# A nanobody against a FeoA-like domain

The target was a ferrous iron transporter FeoA-like domain-containing protein from Campylobacterota, possibly a single domain of it: MKITETKIGENYTVVKLHTQGSLRQRFISFGILKGVTIRYMGRTSLKGTYEIRVGKMSIALREQEANKIEVKKYEND

The starting binder was this nanobody: EVQLVESGGGLVQPGGSLRLSCAASGFTISTDDMAWFRQAPGKEREFVAESDPDGNTDYGASVVGRFTMSRDDSKNTVYLQMNSLRAEDTAVYYCAALIDASDGIYRLYWGQGTLVTVSS

Here is the predicted structure of the unmutated complex.
């Protein structure tokens, strides 16, 4: 599912980044890569962006960029 | 390192006024979106005001006409002038900066907040 379809504040695991090139490298530099836990924090109302939290860091993504992050619900195996 | 430090919160009576400040360091506010948010106990964070680099401002519906956001680039500081305060304005007020990371991704920074209490 897309990160923006998740429940706000809950942990989800990144399963795929639908990006290539410099945008992919940027996501990785913020710690967004397969297997990492991230949280959707809701819309910011700023420039139409969506807040994503990775560890202690917040980033804001427009819808097109946010839709490139595919996640699954965090599960105890 | 980017830091946002809010100040100016306190106790004020209904109908009163208060001016909040947010001092920025580690970046220059003149090129970035700056904003104020607030969060009351047990409630979700609420948008209060935004000022963009082009001089446009925008306000939350609950505060429009009562609050005014401004910038002082020489002090690298933004302000929120709050007039006609009401009990429902009681909250922790947060400064935020949306800093362009050159790929269409933004870093979002939050201050630690300053408490505003509106009470008789």
């Amino acid at each position: 599912m897309k990160i923006t379809e998740t429940k706000i504040g809950e942990n989800y695991t990144v399963v795929k980044l639908h990006t290539q090139g410099s945008l992919r490298q940027r996501f990785i530099s913020f710690g967004i890569l397969k297997g990492v836990t991230i949280r959707y924090m809701g819309r910011t109302s700023l420039k139409g962006t969506y807040e994503i939290r990775v560890g202690k860091m917040s980033i804001a993504l427009r819808e097109q960029e946010a839709n490139k992050i595919e996640v699954k619900k965090y599960e105890n195996d | 390192e980017v830091q946002l430090v809010e100040s100016g919160g306190g106790l004020v009576q209904p109908g009163g006024s208060l001016r909040l400040s947010c001092a920025a360091s580690g970046f220059t506010i003149s090129t970035d979106d700056m904003a104020w948010f607030r969060q009351a106990p047990g409630k979700e964070r609420e948008f209060v005001a935004e000022s963009d680099p082009d001089g446009n401002t925008d306000y939350g519906a609950s505060v429009v006409g009562r609050f005014t956001m401004s910038r002082d680039d020489s002090k690298n500081t933004v302000y929120l002038q709050m007039n006609s305060l009401r009990a429902e304005d009681t909250a922790v007020y947060y400064c935020a900066a949306l800093i362009d990371a050159s790929d269409g991704i933004y870093r979002l920074y939050w201050g630690q907040g300053t408490l505003v209490t509106v009470s008789s």

Residues are numbered sequentially along each chain, without an antibody numbering scheme. All structures and changes in binding were computed, judged by a predicted interface score and never measured at the bench.

The site on the target had three parts: a helical face (Leu23, Arg26, Phe27 and Phe30, with Glu65 nearby), a strand running from Met57 to Leu61, and a loop bearing Leu46 and Lys47. The binder's CDR3 placed Ile105 on the helical face, while Tyr106 and Leu108 made backbone hydrogen bonds to the strand. Binder residues from the framework and all three CDRs met the loop. Each candidate was built on the baseline, the best design so far, and compared with it.

## CDR3 along the target strand

The first candidate combined Asp33Val, Ala101Gly, Gly104Arg and Leu108Phe, and was strongly disfavored by the calculation. Binder Asp33 had formed a salt bridge with target Lys47, which valine cannot make, and binder Leu108 had rested against target Glu51 and Ser58, where a ring might crowd the strand. No reliable pose emerged to test either idea.

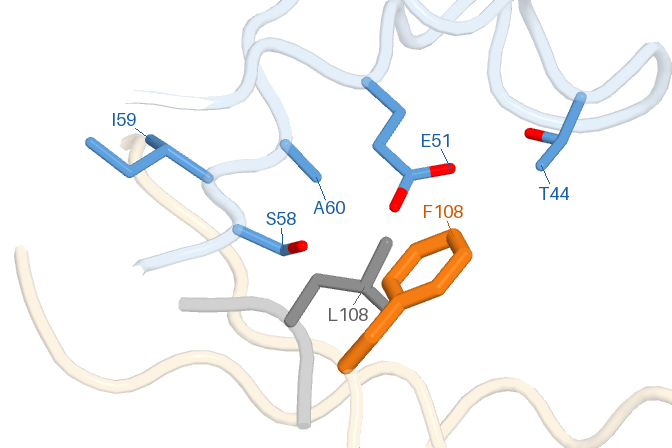
Leu108Phe near target Glu51, Ser58 and Ile59, with the old side chain gray, the new one orange and target residues blue. Each close-up shows one of several predicted models, with close polar atoms joined by dashes; the discussion ignores those that don't recur across predictions.

With Ile105Trp and Tyr106Met, predicted affinity fell steeply. Binder Ile105 had nestled among target Leu23, Phe27, Phe30 and Leu61, while Tyr106 had lain on target Lys47, Thr49 and Ala60 and hydrogen-bonded to Arg62. The complex could not be modelled confidently, so excess bulk at 105 and the missing ring at 106 both remained suspects.

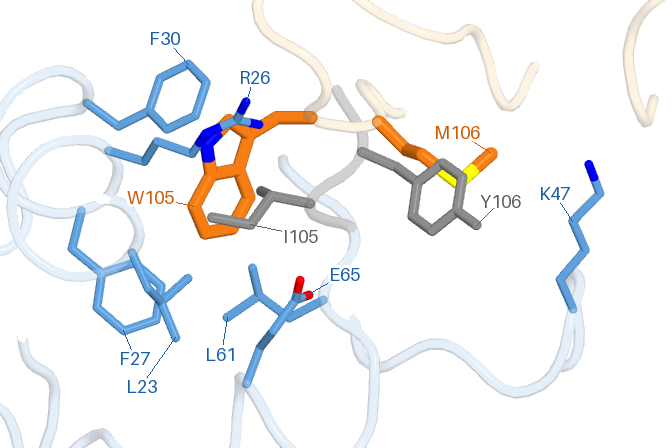
Ile105Trp and Tyr106Met with target Leu23, Phe27, Phe30, Lys47 and Leu61.

## Around the target's Leu46 loop

Ala35Val with Asp103Glu was inferior by the score. Binder Ala35 had touched target Leu46, but the larger valine held no stable contact, and binder Leu98 lost target Lys47. Position 103 merely went from grazing target Arg26 to grazing Arg62. Although binder Leu108 gained target Ile59, the losses suggested a poorer fit around the loop.

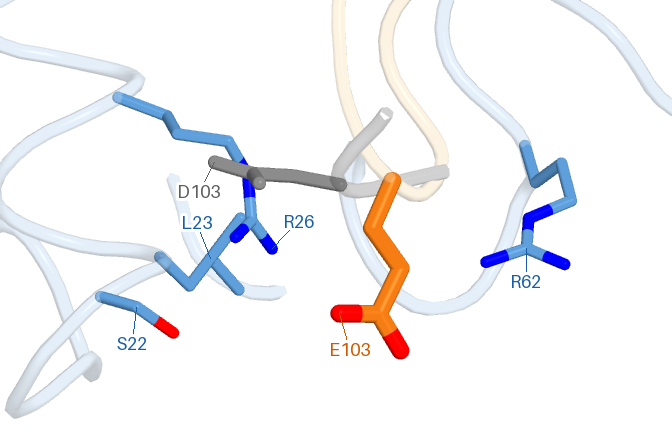
Asp103Glu with target Arg26 and Arg62.

The calculation heavily disfavored Asp33Glu, Asp103Ser and Leu108Asn together. Glutamate kept the charge that had paired with target Lys47, serine replaced a residue that only brushed target Arg26, and asparagine put a polar amide where leucine had packed along the strand. Without a dependable pose, the cause stayed open.

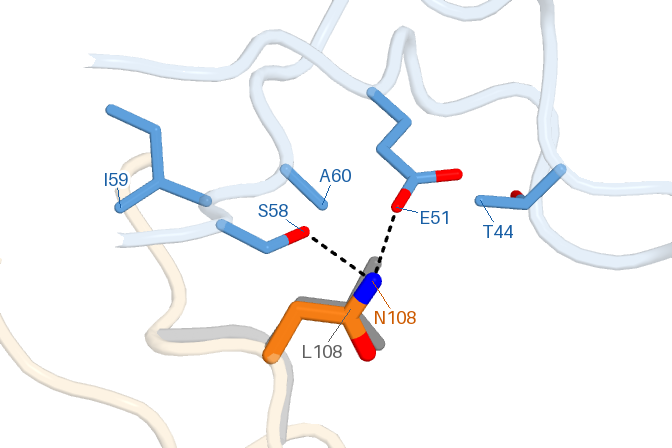
Leu108Asn with target Glu51, Ser58 and Ile59.

Asp33Tyr and Glu50Asp were predicted to be damaging. Binder Asp50 still met target Leu46, as glutamate had, but Tyr33 only skimmed target Lys47. A salt bridge had been given up with little packing in return, a plausible reason for the decline.

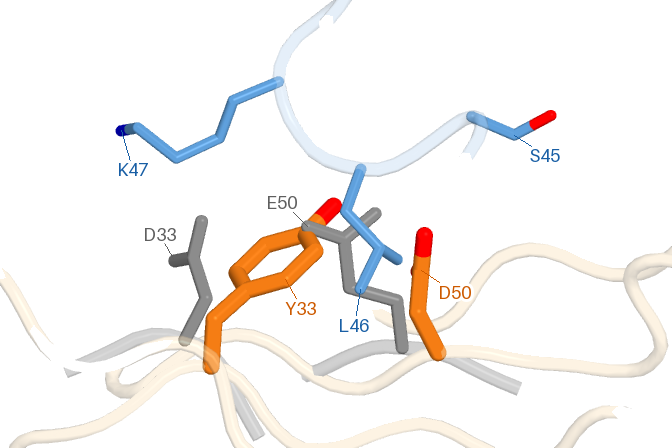
Asp33Tyr and Glu50Asp with target Ser45, Leu46 and Lys47.

## The helical face and its neighbors

For Asp33Leu, Asp103Glu and Ile105Phe, predicted affinity rose. Binder Leu33 also gave up the salt bridge, but packed against both target Leu46 and Lys47, whose long side chain is hydrocarbon up to its charged tip. Binder Glu103 hydrogen-bonded to target Arg26 through its backbone. Phe105 kept all of isoleucine's partners and added target Arg26 and Glu65, as a broad ring might on an aromatic patch. The credit could not be divided, and all three substitutions entered the baseline.

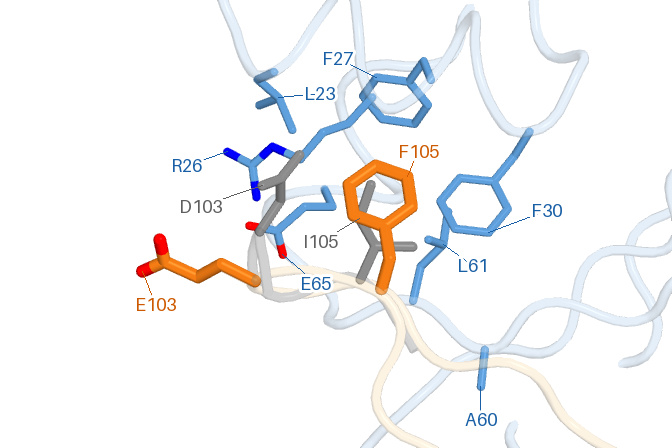
Ile105Phe and Asp103Glu with target Leu23, Arg26, Phe27, Phe30, Leu61 and Glu65.

A candidate carrying Phe105Gln, Tyr106Phe, Arg107Ile and Leu108Trp was far inferior by the score. It rewrote the whole binder segment running from the helical face along the strand, including Arg107, which had leaned on target Phe30 and Met57. Polar glutamine seemed a poor match for the hydrophobic patch, but the pose was too uncertain to confirm this.

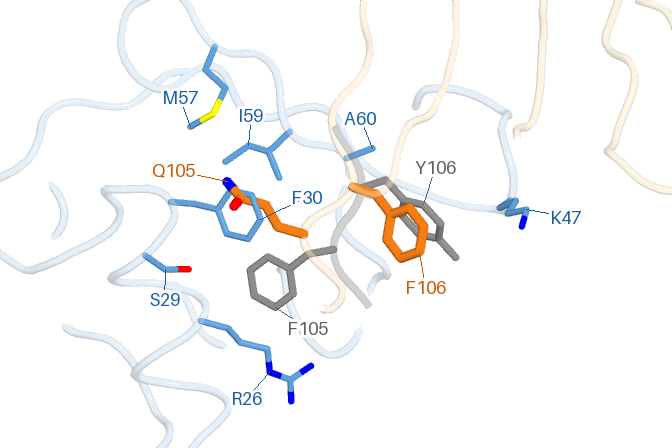
Phe105Gln and Tyr106Phe, laid onto the baseline's pose, with target Arg26, Phe30, Lys47 and Ala60.

Ala35Gln, Leu98Trp and Phe105Met brought a large fall in predicted affinity. Binder Met105 retained only target Phe27, Phe30 and Leu61. Trp98 left target Lys47 and spread onto the strand, while Gln35 and framework Phe37 lost target Leu46, and framework Arg45 lost its salt bridge to target Glu51. New hydrogen bonds to target Ser45 and Arg26 did not compensate. The added bulk may have shifted the framework.

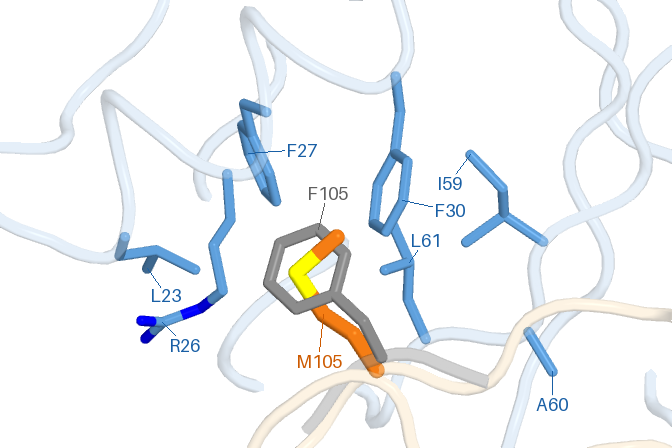
Phe105Met with target Leu23, Phe27, Phe30 and Leu61.

Ser102Tyr, Phe105Asp, Tyr106Thr and Leu108Ile were predicted to be severely damaging, and gave no trustworthy complex. Binder Ser102 had been peripheral, but the rings at 105 and 106 had covered the helical face and strand. Both gave way to small polar residues, and placing aspartate's charge among hydrophobic side chains was probably costly.

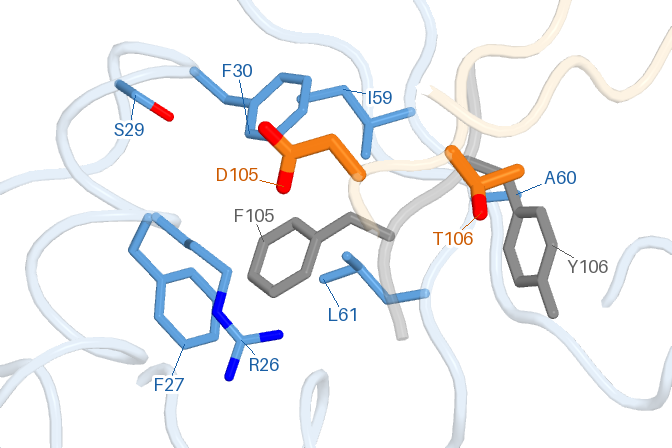
Phe105Asp and Tyr106Thr, superimposed on the baseline's pose, with target Phe27, Phe30, Ala60 and Leu61.

Ala35Leu, Glu50Tyr and Arg107Trp were strongly disfavored by the calculation. Two binder residues bordering target Leu46 grew larger, as did the one lying on target Phe30 and Met57. Crowding was a reasonable guess, although no pose was firm enough to show it.

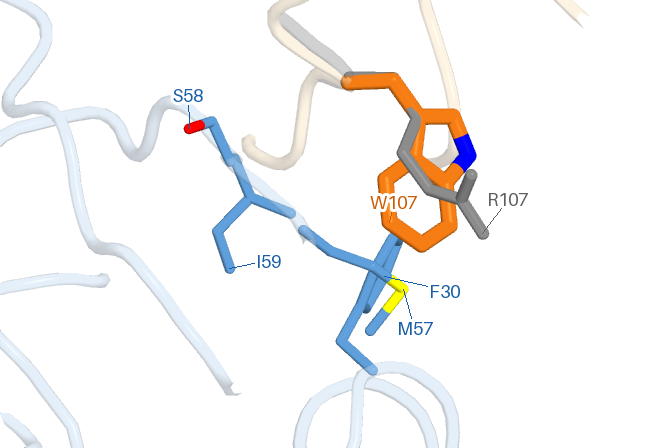
Arg107Trp with target Phe30, Met57 and Ser58.

Predicted affinity dropped sharply with Ala101Ser, Ser102Arg, Phe105Trp and Tyr106Phe. Binder Trp105 gained target Ile59 but lost Leu23, and Phe106 lost target Lys47, Thr49 and the hydrogen bond to Arg62. Binder Ser101 loosened from target Phe30, and Arg102 found no lasting partner. The backbone hydrogen bonds from binder Glu103 to target Arg26 and from Gly104 to target Arg62 also vanished, suggesting that the CDR3 tip had moved.

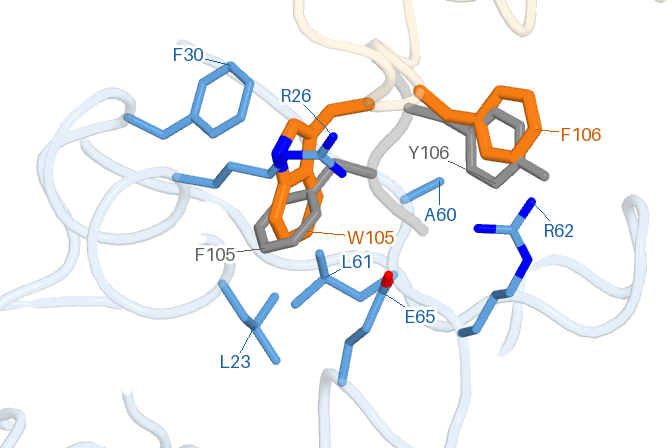
Phe105Trp and Tyr106Phe with target Leu23, Phe30, Ala60, Leu61 and Arg62.

## The Leu46 loop and the CDR2 edge

The combination of Ala35Pro, Leu98Val and Ser102Thr was much inferior by the score. Binder Leu98 had spanned target Leu46 and Lys47, whereas the shorter valine hardly reached Leu46. Pro35 lost Leu46, and binder Tyr106 lost Lys47. Thr102 packed more closely on target Arg26 and Phe30, but the weakened hold on the loop apparently mattered more.

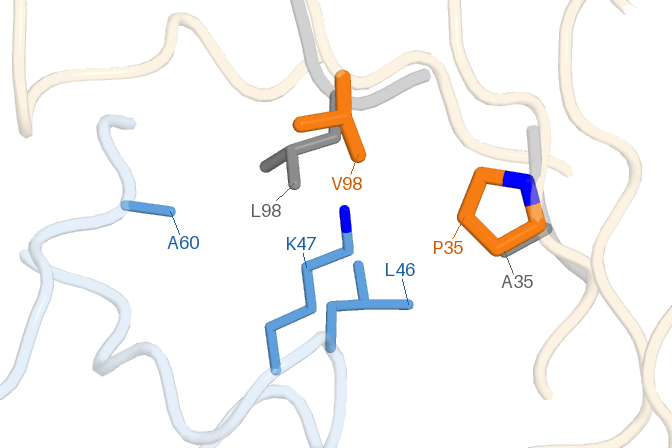
Leu98Val and Ala35Pro with target Leu46, Lys47 and Ala60.

Asn56Arg with Asp58Lys was superior by the score. Neither CDR2 position had a stable target contact before or after, so the contacts did not explain the gain. The pair made the binder more positive and may have acted indirectly. Both substitutions joined the baseline.

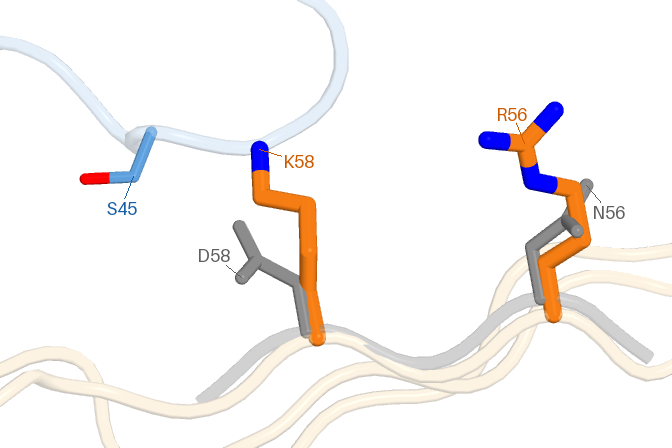
Asn56Arg and Asp58Lys with target Ser45.

## CDR3 from base to tip

Leu33Phe, Ala101Val and Gly104Glu were predicted to be highly damaging. Binder Phe33 kept target Lys47 but lost Leu46, while Val101 stayed on target Phe30. Glu104 lacked glycine's backbone hydrogen bond to target Arg62 and lay against target Glu65, another acid. Binder Arg107 gained a hydrogen bond to the strand, but Phe47, Phe105 and Trp110 each shed a contact. Glycine may permit a turn that other residues make less easily.

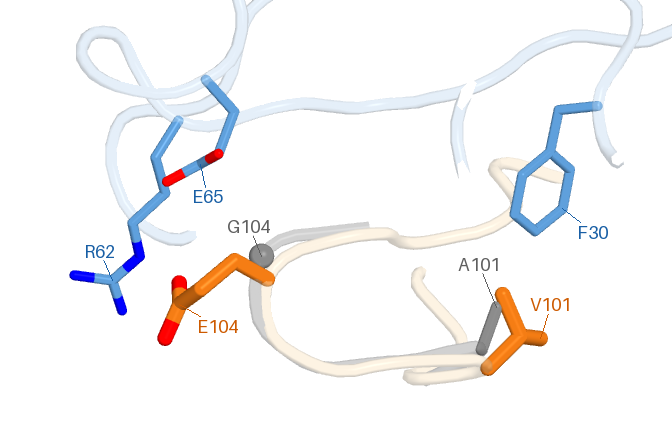
Gly104Glu and Ala101Val with target Phe30, Arg62 and Glu65.

The calculation strongly disfavored Leu98Trp, Asp100Lys, Arg107Ser and Leu108Met, and settled on no pose. Binder Asp100 had been clear of the target, but the others had packed on the loop, the helical face and the strand. Serine was probably too short to cover target Phe30 and Met57, though any of the changes could have contributed.

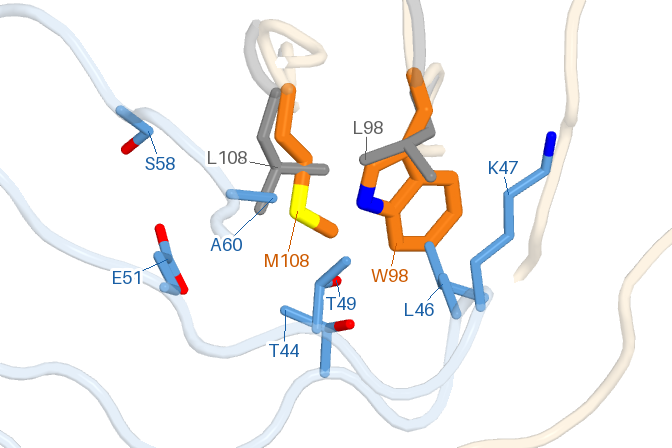
Leu98Trp and Leu108Met, placed on the baseline's pose, with target Leu46, Lys47, Glu51 and Ser58.

With Gly104Asp, Phe105Ser and Arg107His, predicted affinity fell a long way. Binder Ser105 and His107 each retained only target Phe30, leaving much of the hydrophobic surface uncovered. Asp104 lost the backbone bond to target Arg62 and brought its negative charge near target Glu65, a likely repulsion. Binder Tyr106 regained a hydrogen bond to Arg62, while Glu103 lost its bond to target Arg26.

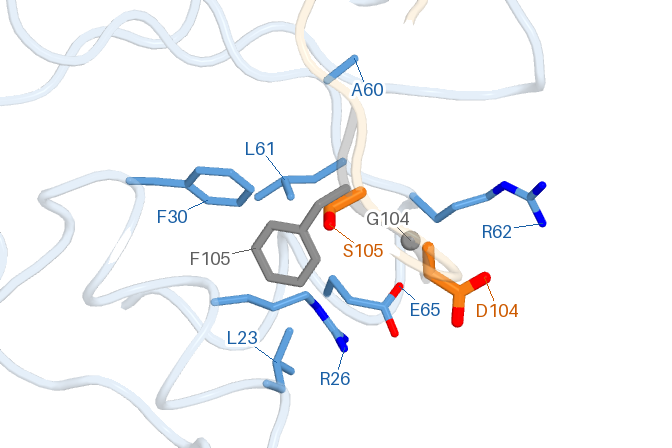
Phe105Ser and Gly104Asp with target Leu23, Phe30, Leu61, Arg62 and Glu65.

Leu98Thr and Tyr106Phe made a candidate far inferior by the score. Binder Phe106 preserved the contacts tyrosine had in this baseline, and Thr98 kept target Leu46 but lost Lys47. That loss pointed toward position 98, although it hardly explained so large a drop, and a role for the tyrosine hydroxyl could not be excluded.

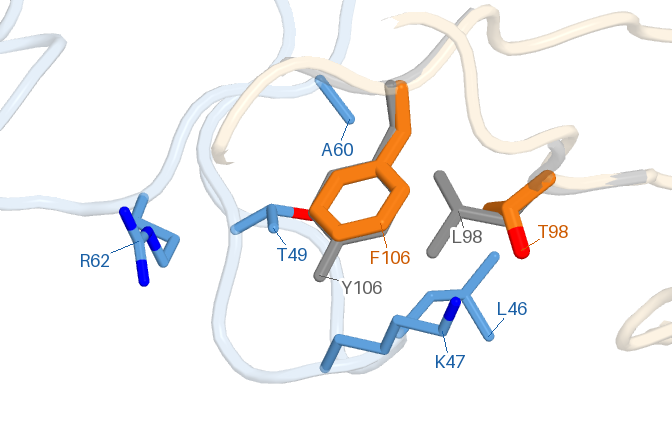
Leu98Thr and Tyr106Phe with target Leu46, Lys47, Thr49 and Ala60.

Thr31Pro, Asp32His, Ile99Val and Ser102Gly were predicted to be advantageous. Binder positions 31, 32 and 99 had no persistent target contact either way, and Gly102, like serine, only brushed target Arg26. Their neighbors changed, however: binder Ala101 formed a backbone hydrogen bond to Arg26, and Glu103 exchanged its own for a salt bridge. The substitutions may have let CDR3 settle differently, and all four were kept.

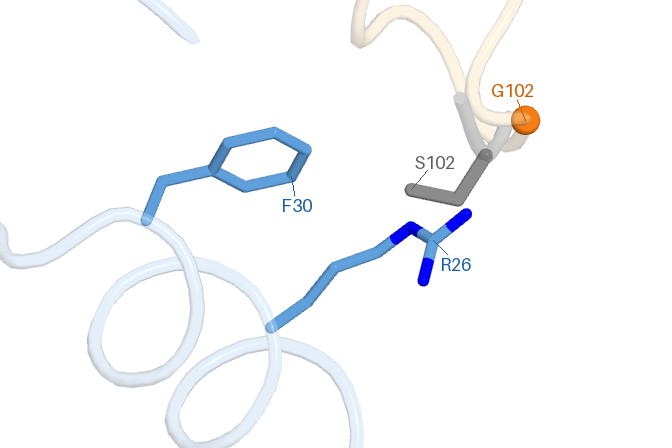
Ser102Gly with target Arg26 and Phe30.

## The whole interface

That candidate was the best overall, far superior to the start by the score and with a confidently predicted interface. It carried Thr31Pro, Asp32His, Asp33Leu, Asn56Arg, Asp58Lys, Ile99Val, Ser102Gly, Asp103Glu and Ile105Phe.

Its sequence was: EVQLVESGGGLVQPGGSLRLSCAASGFTISPHLMAWFRQAPGKEREFVAESDPDGRTKYGASVVGRFTMSRDDSKNTVYLQMNSLRAEDTAVYYCAALVDAGEGFYRLYWGQGTLVTVSS

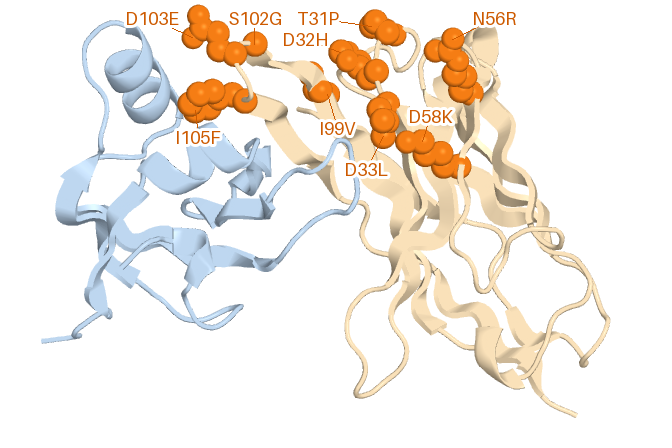
The final complex, with the target pale blue, the binder pale orange and side chains that differ from the start as orange spheres.

Because substitutions always came in groups, preferences at single positions remained inferences. On the helical face, the predictions favored phenylalanine at binder 105, covering target Leu23, Phe27, Phe30 and Leu61, with Glu103 pairing with target Arg26 and glycine at 104. Along the strand, they favored Tyr106 and Leu108 backbone-bonded to target Ala60 and Ser58, with the long Arg107 across target Phe30 and Met57. Around target Leu46 and Lys47, they favored leucines at binder 33 and 98 and a small alanine at 35. Framework Phe37 and Phe47 completed that packing, while Arg45 and Trp110 held target Glu51.

The predictions argued against small, polar or oversized residues at binder 105, acids at 104 beside target Glu65, larger residues at 35, and either shortening or enlarging Leu98. They favored keeping this fitted core intact, while leaving room for change in the loop positions bordering it.